Designing a nanobody against the toxin RelE

The binder covers a patch of the bacterial addiction module toxin RelE made up of a strand near the N-terminus, the loop that follows it and neighbouring helices. Nothing here comes from measurement: all structures and effects on binding are predicted.

Target sequence: MKVTFAAGASGRSYFEKFIEGLSVQDRAVVLAVFKDIQDHGFDAKGCEFRPIEGKLWEIKIRAPTGGYRFFYAMFATGHIHVLHSYKKQGRKAPVKELEVARKRLREDLGHEK

Starting nanobody: QVQLQESGGGLVQPGGSLRLSCSASGSSFIILVWGWYRQALGKQRELVANISSNGKTAYIDSVKGRFTISRDNAKNMVYLQMNSLKPEDTAVYFCNAEAVRLGGEFSFNDYWGQGTQVTVSS

Here is the predicted structure of the unmutated complex.
Amino acid sequence: MKVTFAAGASGRSYFEKFIEGLSVQDRAVVLAVFKDIQDHGFDAKGCEFRPIEGKLWEIKIRAPTGGYRFFYAMFATGHIHVLHSYKKQGRKAPVKELEVARKRLREDLGHEK
Amino acid sequence: QVQLQESGGGLVQPGGSLRLSCSASGSSFIILVWGWYRQALGKQRELVANISSNGKTAYIDSVKGRFTISRDNAKNMVYLQMNSLKPEDTAVYFCNAEAVRLGGEFSFNDYWGQGTQVTVSS
């Protein structure tokens, strides 16, 4: 599975900035799960894949200090593009987090032209 | 690209001490596991010690109690404090990093330094 990340104007990925803010324990779990996704695709362990709307899907990861959510889209067969990352604070994704993912999806699909 | 650079090797008498250092340079990477390996003349490279991102360490039996691995995540550095050195510790010591690159595409790889010579003799 190819895994890519949405990035801002600087070219630095939003995922990298998010990961830098995690505790050492949580970061290790999140990165280990993404390695397993790279190696095993949707058979990866330690996470769940859930449809949200349209092309948007969600990866759910439970780590030592809490739950993490990663909005993504399939850009091609065997290619996951991660749009937005956040730490879960409730049972549902906050509207703000979903709006960020929608915006980045439009931007990154538009850039493929 | 992640590049590793060792330092701190040299010649020391038996019972002496050395502190090896390794730095990682490059962009958009995170090191999960640091390791020190050594290769004596005519032998295969062997693990000496490693340290995970949560600080868990492991050592081969022949160095336990004499060697201490530590890491400084802010500086992307790993250290090997080697005390009570013996002639059988003579080898080229290699820094290893299991790292994730996050720039654009996710990539998990091992990276190796060039090695630093440690010689323990009277």

Numbering runs sequentially along each chain, without an antibody scheme. At the start, the binder's CDR3 loop pairs with the strand at target Val3 and Phe5, while its CDR1 loop lies against the helices around target Ile19 and Leu31. Every swap is made in the binder, and each variant is compared with the template, the best design so far.

1. Is binding impaired by Asn54→Met/Gly104→Trp/Phe106→Tyr? Prediction: yes, impaired. In the template, Asn54 in CDR2 grazes target Val24, and Gly104 forms a backbone hydrogen bond with target Phe5. Phe106 bonds to the backbone of target Val3 and nestles among Val3, Phe5, Phe34, Lys35 and Gln38. The variant has no reliable placement. Added bulk or a poorly accommodated hydroxyl could be responsible, but the swaps cannot be separated.

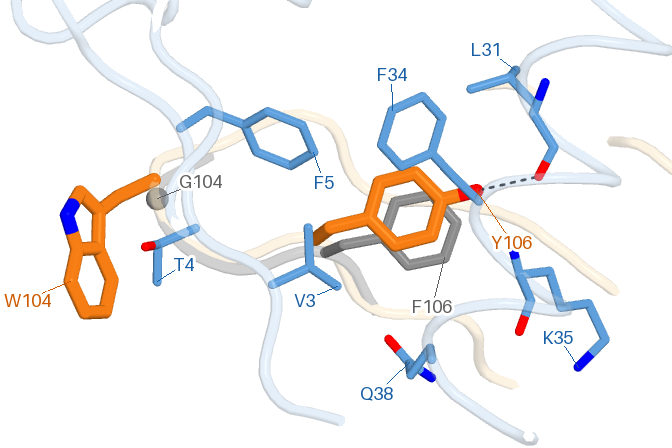
Phe106→Tyr and Gly104→Trp near target Val3, Phe5 and Phe34, with old side chains in gray, new ones in orange and target residues in blue. These views use one predicted model apiece and draw its polar contacts as dashes; the description keeps to bonds found in a majority of the models.

2. With Phe29→Ser/Ile30→Thr/Phe108→Pro, would you expect a stronger or weaker binder? Prediction: weaker. Ile30 rests against target Ile19, Arg27 and Leu31, Phe108 leans on target Lys35, and Phe29 has no lasting target contact. All the swaps remove nonpolar surface, and proline also constrains the CDR3 backbone. Any of this might matter, though the variant's position is too uncertain to show it.

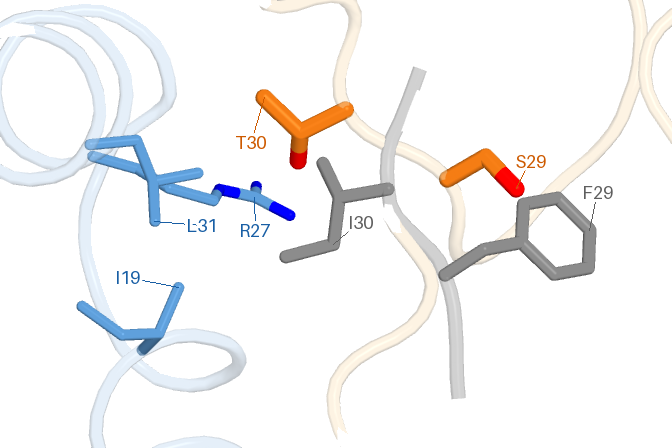
Ile30→Thr and Phe29→Ser, with target Ile19, Arg27 and Leu31.

3. Is Leu102→Thr/Gly103→Arg affinity-enhancing, affinity-reducing or neutral? Prediction: affinity-reducing. Leu102 in CDR3 lies against target Phe15 and Glu16, while Gly103 makes no steady contact. No clear binding mode emerges after the swaps. Shorter, more polar threonine may cover the target's aromatic ring less well, but this pair alone cannot assign the blame.

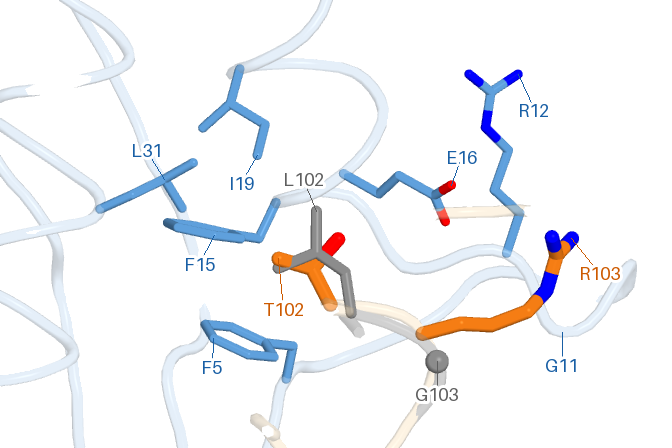
Leu102→Thr and Gly103→Arg, with target Phe5, Phe15, Glu16 and Ile19.

4. Does Phe106→Lys weaken the interaction? Prediction: yes, it does. This lone swap replaces the ring nestled against target Val3, Phe5 and Phe34 with a flexible, charged chain, and the binder can no longer be placed with confidence. Burying a charge among nonpolar residues, close to the like-charged target Lys35, is a plausible cost.

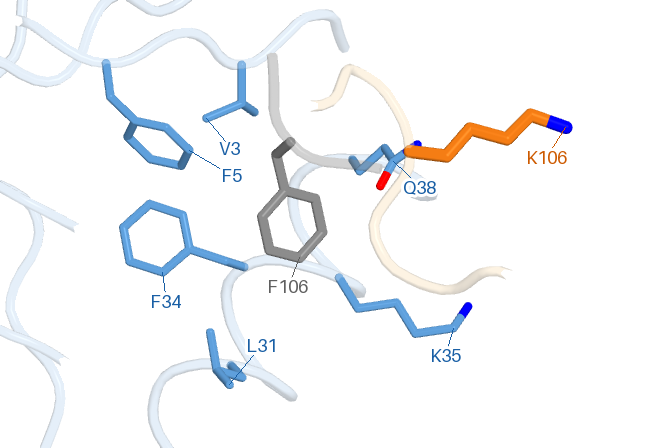
Phe106→Lys laid onto the earlier design's pose, with target Val3, Phe5, Phe34 and Lys35.

5. Is binding preserved, improved or reduced following Ile30→Thr/Gly104→Tyr? Prediction: reduced. Threonine offers less nonpolar surface to target Ile19 and Leu31, while tyrosine adds a ring where the binder's backbone pairs with target Phe5. The new contacts are unresolved. Ile30→Thr has now appeared in two weaker variants, which raises suspicion without isolating it.

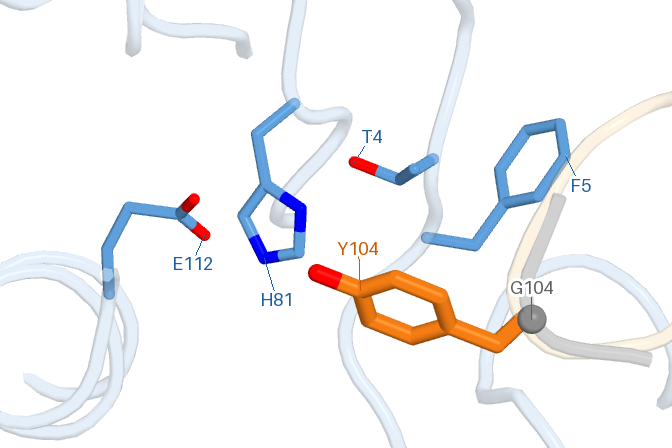
Gly104→Tyr, with target Thr4, Phe5 and His81.

6. Is binding impaired by Ser53→Asn/Glu105→Leu/Phe106→Trp? Prediction: yes, it suffers. Ser53 in CDR2 only brushes target Val24 and Ala28, and Glu105 lies along target Lys2 and Thr4. Leucine gives up a negative charge near that lysine, and tryptophan may be too large for the space Phe106 fills. Both ideas remain guesses without a dependable model of the complex.

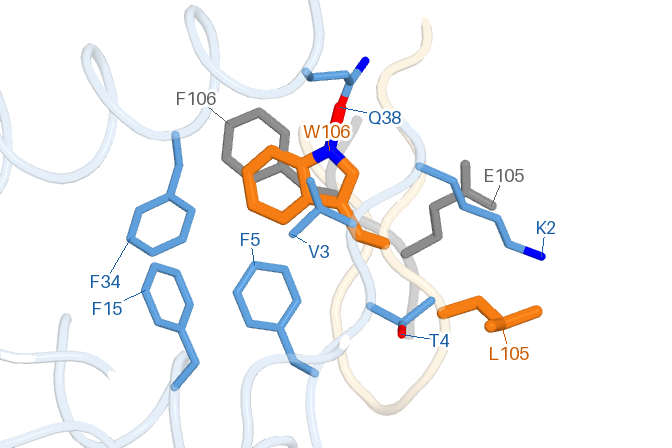
Phe106→Trp and Glu105→Leu, with target Lys2, Val3, Thr4, Phe5 and Phe34.

7. With Gly104→Tyr alone, would you expect a stronger or weaker binder? Prediction: neither; comparable to before. Glycine's hydrogen bond to target Phe5 uses only backbone atoms, which tyrosine could also supply, although the variant's placement is too doubtful to confirm this. The result points toward Ile30→Thr as the liability in variant 5. The template stays unchanged.

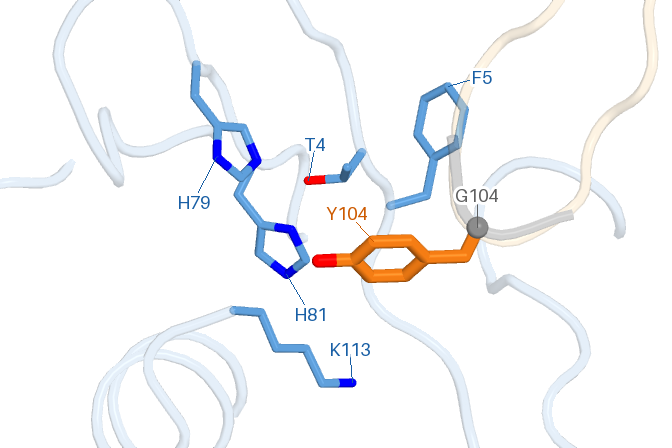
Gly104→Tyr, with target Thr4, Phe5, His79 and His81.

8. Is Phe29→Lys affinity-enhancing, affinity-reducing or neutral? Prediction: affinity-reducing. Phe29 has no steady hold on the target, and the variant settles into no clear position, so contacts do not explain the loss. The ring may instead support the shape of CDR1, which would also fit the weaker variant carrying serine here.

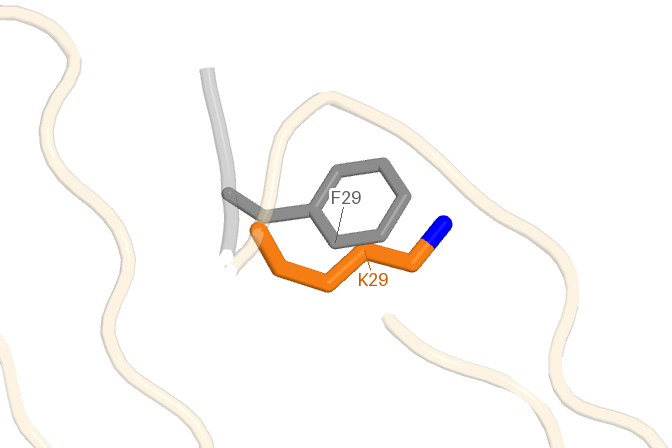
Phe29→Lys, with no target residue close enough to be drawn.

9. Does Ser28→Lys/Ser53→Ala/Phe106→Trp weaken the interaction? Prediction: yes, it weakens it. The swaps remove the Ser28 hydroxyl that hydrogen-bonds to target Glu16, trim the light contact at position 53 and enlarge the ring at 106. What replaces those contacts is uncertain. Tryptophan at 106 again accompanies a loss, though never as the only change.

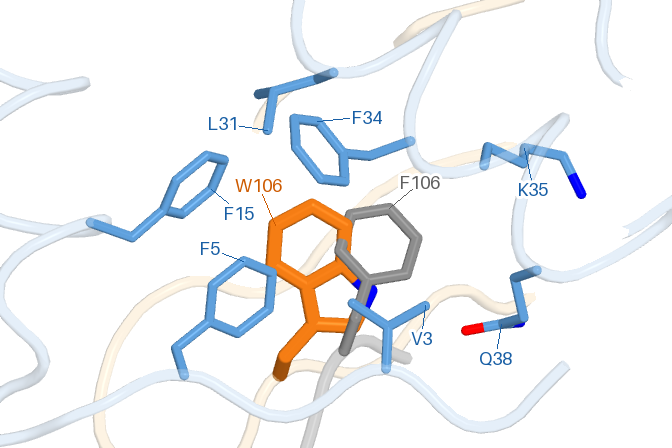
Phe106→Trp, with target Val3, Phe5, Phe34, Lys35 and Gln38.

10. Is binding preserved, improved or reduced following Ile30→Tyr/Phe106→Leu? Prediction: roughly preserved. Tyr30 keeps contact with target Arg27 and Leu31 but loses Ile19. Leu106 retains the backbone bond to target Val3 and the contacts with Val3, Phe5, Phe34 and Gln38, giving up Lys35 while adding a backbone hydrogen bond to Gln38. Position 106 thus seems to need nonpolar bulk more than an aromatic ring. Neither swap is carried forward.

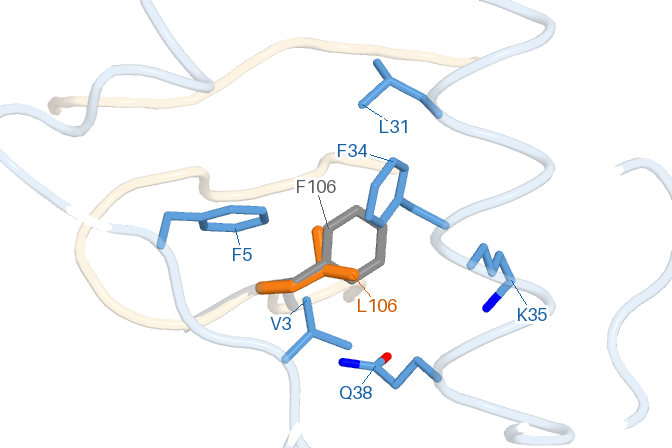
Phe106→Leu, with target Val3, Phe5, Phe34, Lys35 and Gln38.

11. Is binding impaired by Ser53→Leu/Gly104→Tyr? Prediction: not at all; it is enhanced. Where serine hardly reached the helix, Leu53 sits against target Val24, Arg27 and Ala28. Tyr104 keeps the backbone bond to target Phe5 and adds contact with Thr4, and Phe106 gains a backbone hydrogen bond to target Gln38. Since Gly104→Tyr alone was neutral, leucine's nonpolar contact probably matters, by itself or together with tyrosine. This variant becomes the template.

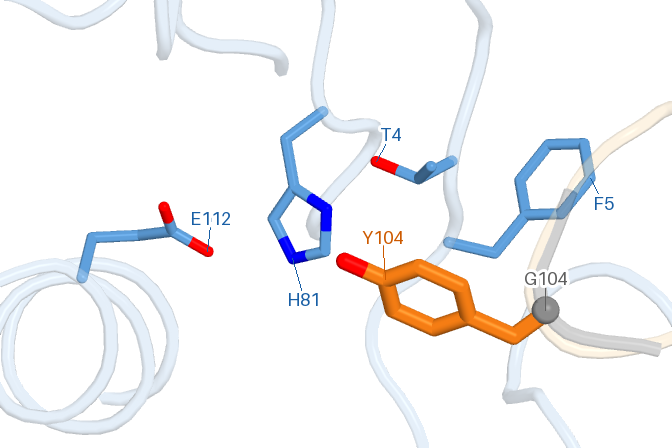
Gly104→Tyr, with target Thr4, Phe5 and His81.

12. With Leu53→Glu/Leu102→Gly/Tyr104→Pro, would you expect a stronger or weaker binder? Prediction: much weaker. Glutamate brings charge to target Val24 and Ala28. Glycine removes the side chain that meets target Phe15 and Glu16, from a residue whose backbone now also bonds to target Ser13. Proline lacks the amide hydrogen that pairing with target Phe5 may require. Each could hurt, and no trustworthy arrangement remains to distinguish them.

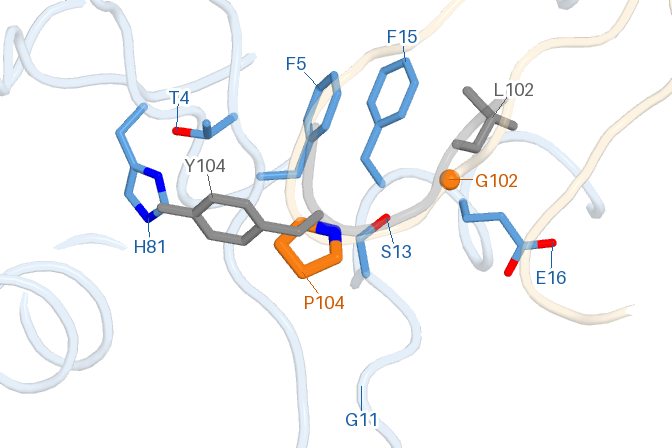
Leu102→Gly and Tyr104→Pro, with target Thr4, Phe5, Ser13, Phe15 and Glu16.

13. Is Leu53→Trp affinity-enhancing, affinity-reducing or neutral? Prediction: strongly affinity-reducing. Leucine fits against target Val24, Arg27 and Ala28, whereas the tryptophan variant finds no convincing fit. Because both side chains are hydrophobic, size or shape is the likely problem: a broad, rigid ring system may not sit so close to the helix.

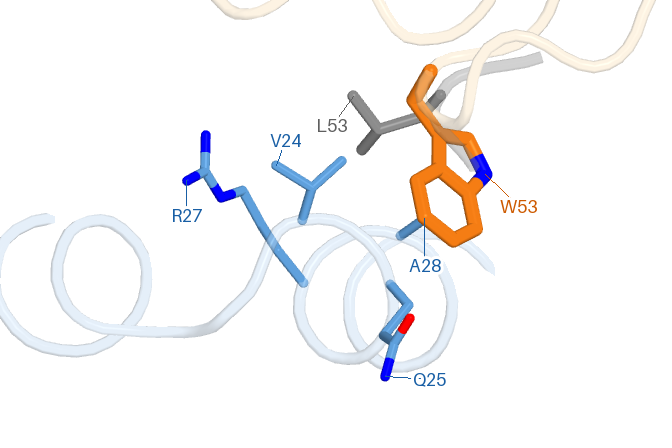
Leu53→Trp, with target Val24, Gln25, Arg27 and Ala28.

14. Does Leu53→Asp/Glu105→Leu/Phe108→Leu weaken the interaction? Prediction: yes, greatly. Aspartate puts a short, charged group on the patch leucine covered. The other swaps remove the acid beside target Lys2 and the ring against target Lys35. The binding mode becomes unclear and no swap is isolated, but both acids tried at 53 accompany large losses, despite target Arg27 nearby.

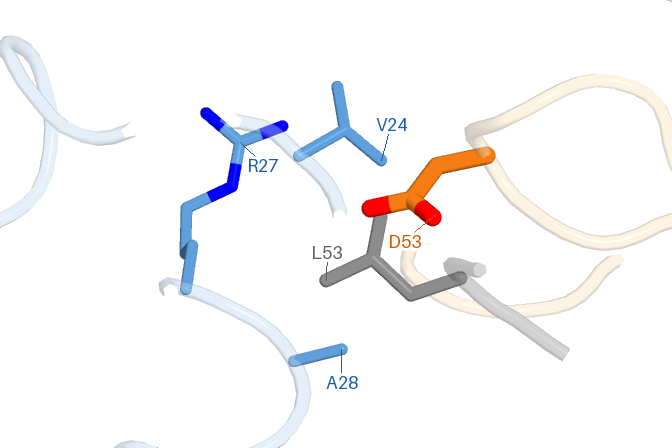
Leu53→Asp, with target Val24, Arg27 and Ala28.

15. Is binding preserved, improved or reduced following Asn54→Asp/Gly103→Arg/Phe108→Tyr? Prediction: improved. Asn54 skimmed target Gln25 and Ala28, whereas Asp54 rests firmly on Ala28. Arg103 replaces glycine's faint contacts with a backbone hydrogen bond to target Ser13, and Tyr108 stays against target Lys35. The unchanged Leu102 also gains target Phe5, Ile19 and Leu31, suggesting that CDR3 seats more snugly. Credit belongs to the set, which enters the template. Arginine's presence here makes Leu102→Thr the likelier problem in variant 3.

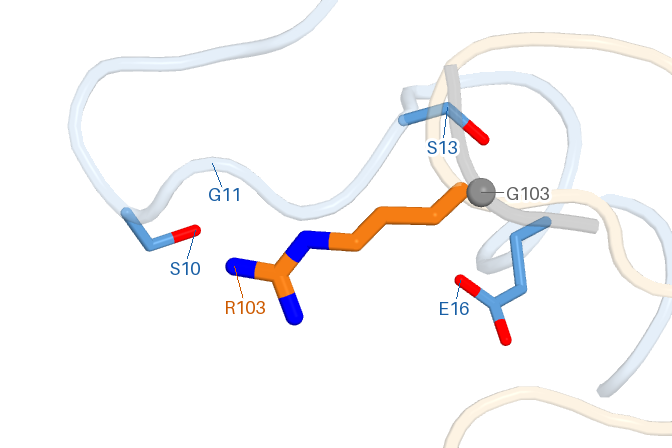
Gly103→Arg, with target Ser10, Gly11, Ser13 and Glu16.

16. Is binding impaired by Lys56→Ile? Prediction: no, it is preserved. Neither lysine nor isoleucine at this CDR2 position makes steady contact with the target, so the added hydrophobicity apparently has nothing to work against. The template keeps lysine.

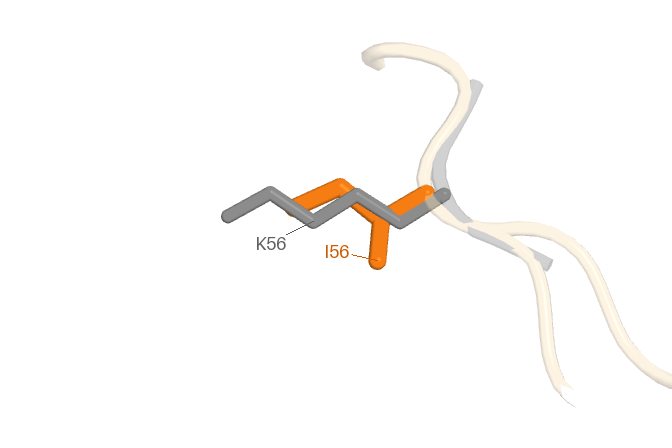
Lys56→Ile, with no target residue close enough to be drawn.

17. With Asp110→Glu, would you expect a stronger or weaker binder? Prediction: stronger. The swap lengthens an acidic CDR3 side chain without changing its charge. Neither version steadily touches the target, so contacts leave the gain unexplained; an effect on loop shape is one possibility. The swap is kept.

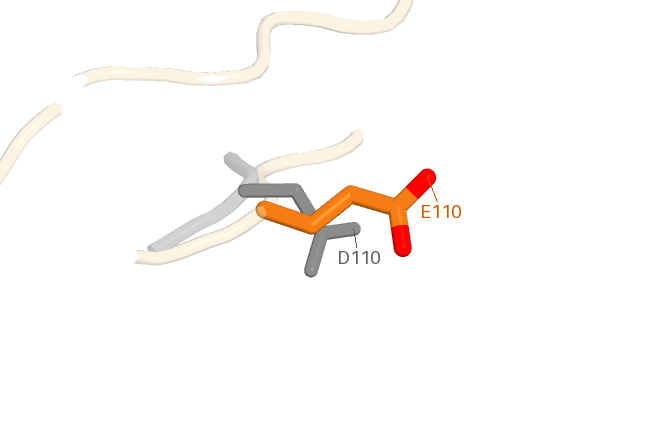
Asp110→Glu, with no target residue close enough to be drawn.

Variant 17 is the best design overall, carrying Ser53→Leu/Asn54→Asp/Gly103→Arg/Gly104→Tyr/Phe108→Tyr/Asp110→Glu. It is predicted to bind far better than the starting nanobody, with moderate confidence in the modelled interface.

Final nanobody: QVQLQESGGGLVQPGGSLRLSCSASGSSFIILVWGWYRQALGKQRELVANISLDGKTAYIDSVKGRFTISRDNAKNMVYLQMNSLKPEDTAVYFCNAEAVRLRYEFSYNEYWGQGTQVTVSS

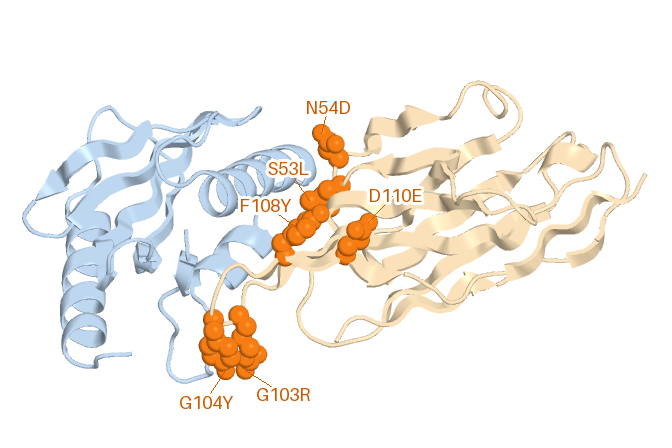
The whole final complex, with the target in pale blue, the binder in pale orange and side chains that differ from the start as orange spheres.

What does this target want? The predictions favor a CDR3 that pairs with the target strand through the backbones of binder residues 104 and 106, with nonpolar side chains covering the surface alongside. Position 106 suits phenylalanine, or apparently leucine, against target Val3, Phe5 and Phe34. Position 102 suits leucine against target Phe5, Phe15, Ile19 and Leu31. Tyr104, Glu105 by target Thr4 and an aromatic ring at 108 by target Lys35 complete this stretch.

On the helices, the predictions favor a medium-sized nonpolar residue at binder position 53, with leucine covering target Val24, Arg27 and Ala28, while binder Ile30 and Leu32 meet target Leu31. Asp54, Arg103 and Tyr108 are supported as a group, and Glu110 helps without an evident contact.

The clearest things to avoid, each predicted to weaken binding on its own, are lysine at 106 or 29 and tryptophan at 53. Acids at 53, threonine at 30, small residues at 102, proline at 104, leucine at 105 and larger rings at 106 also look unfavorable, though they appear only in combinations.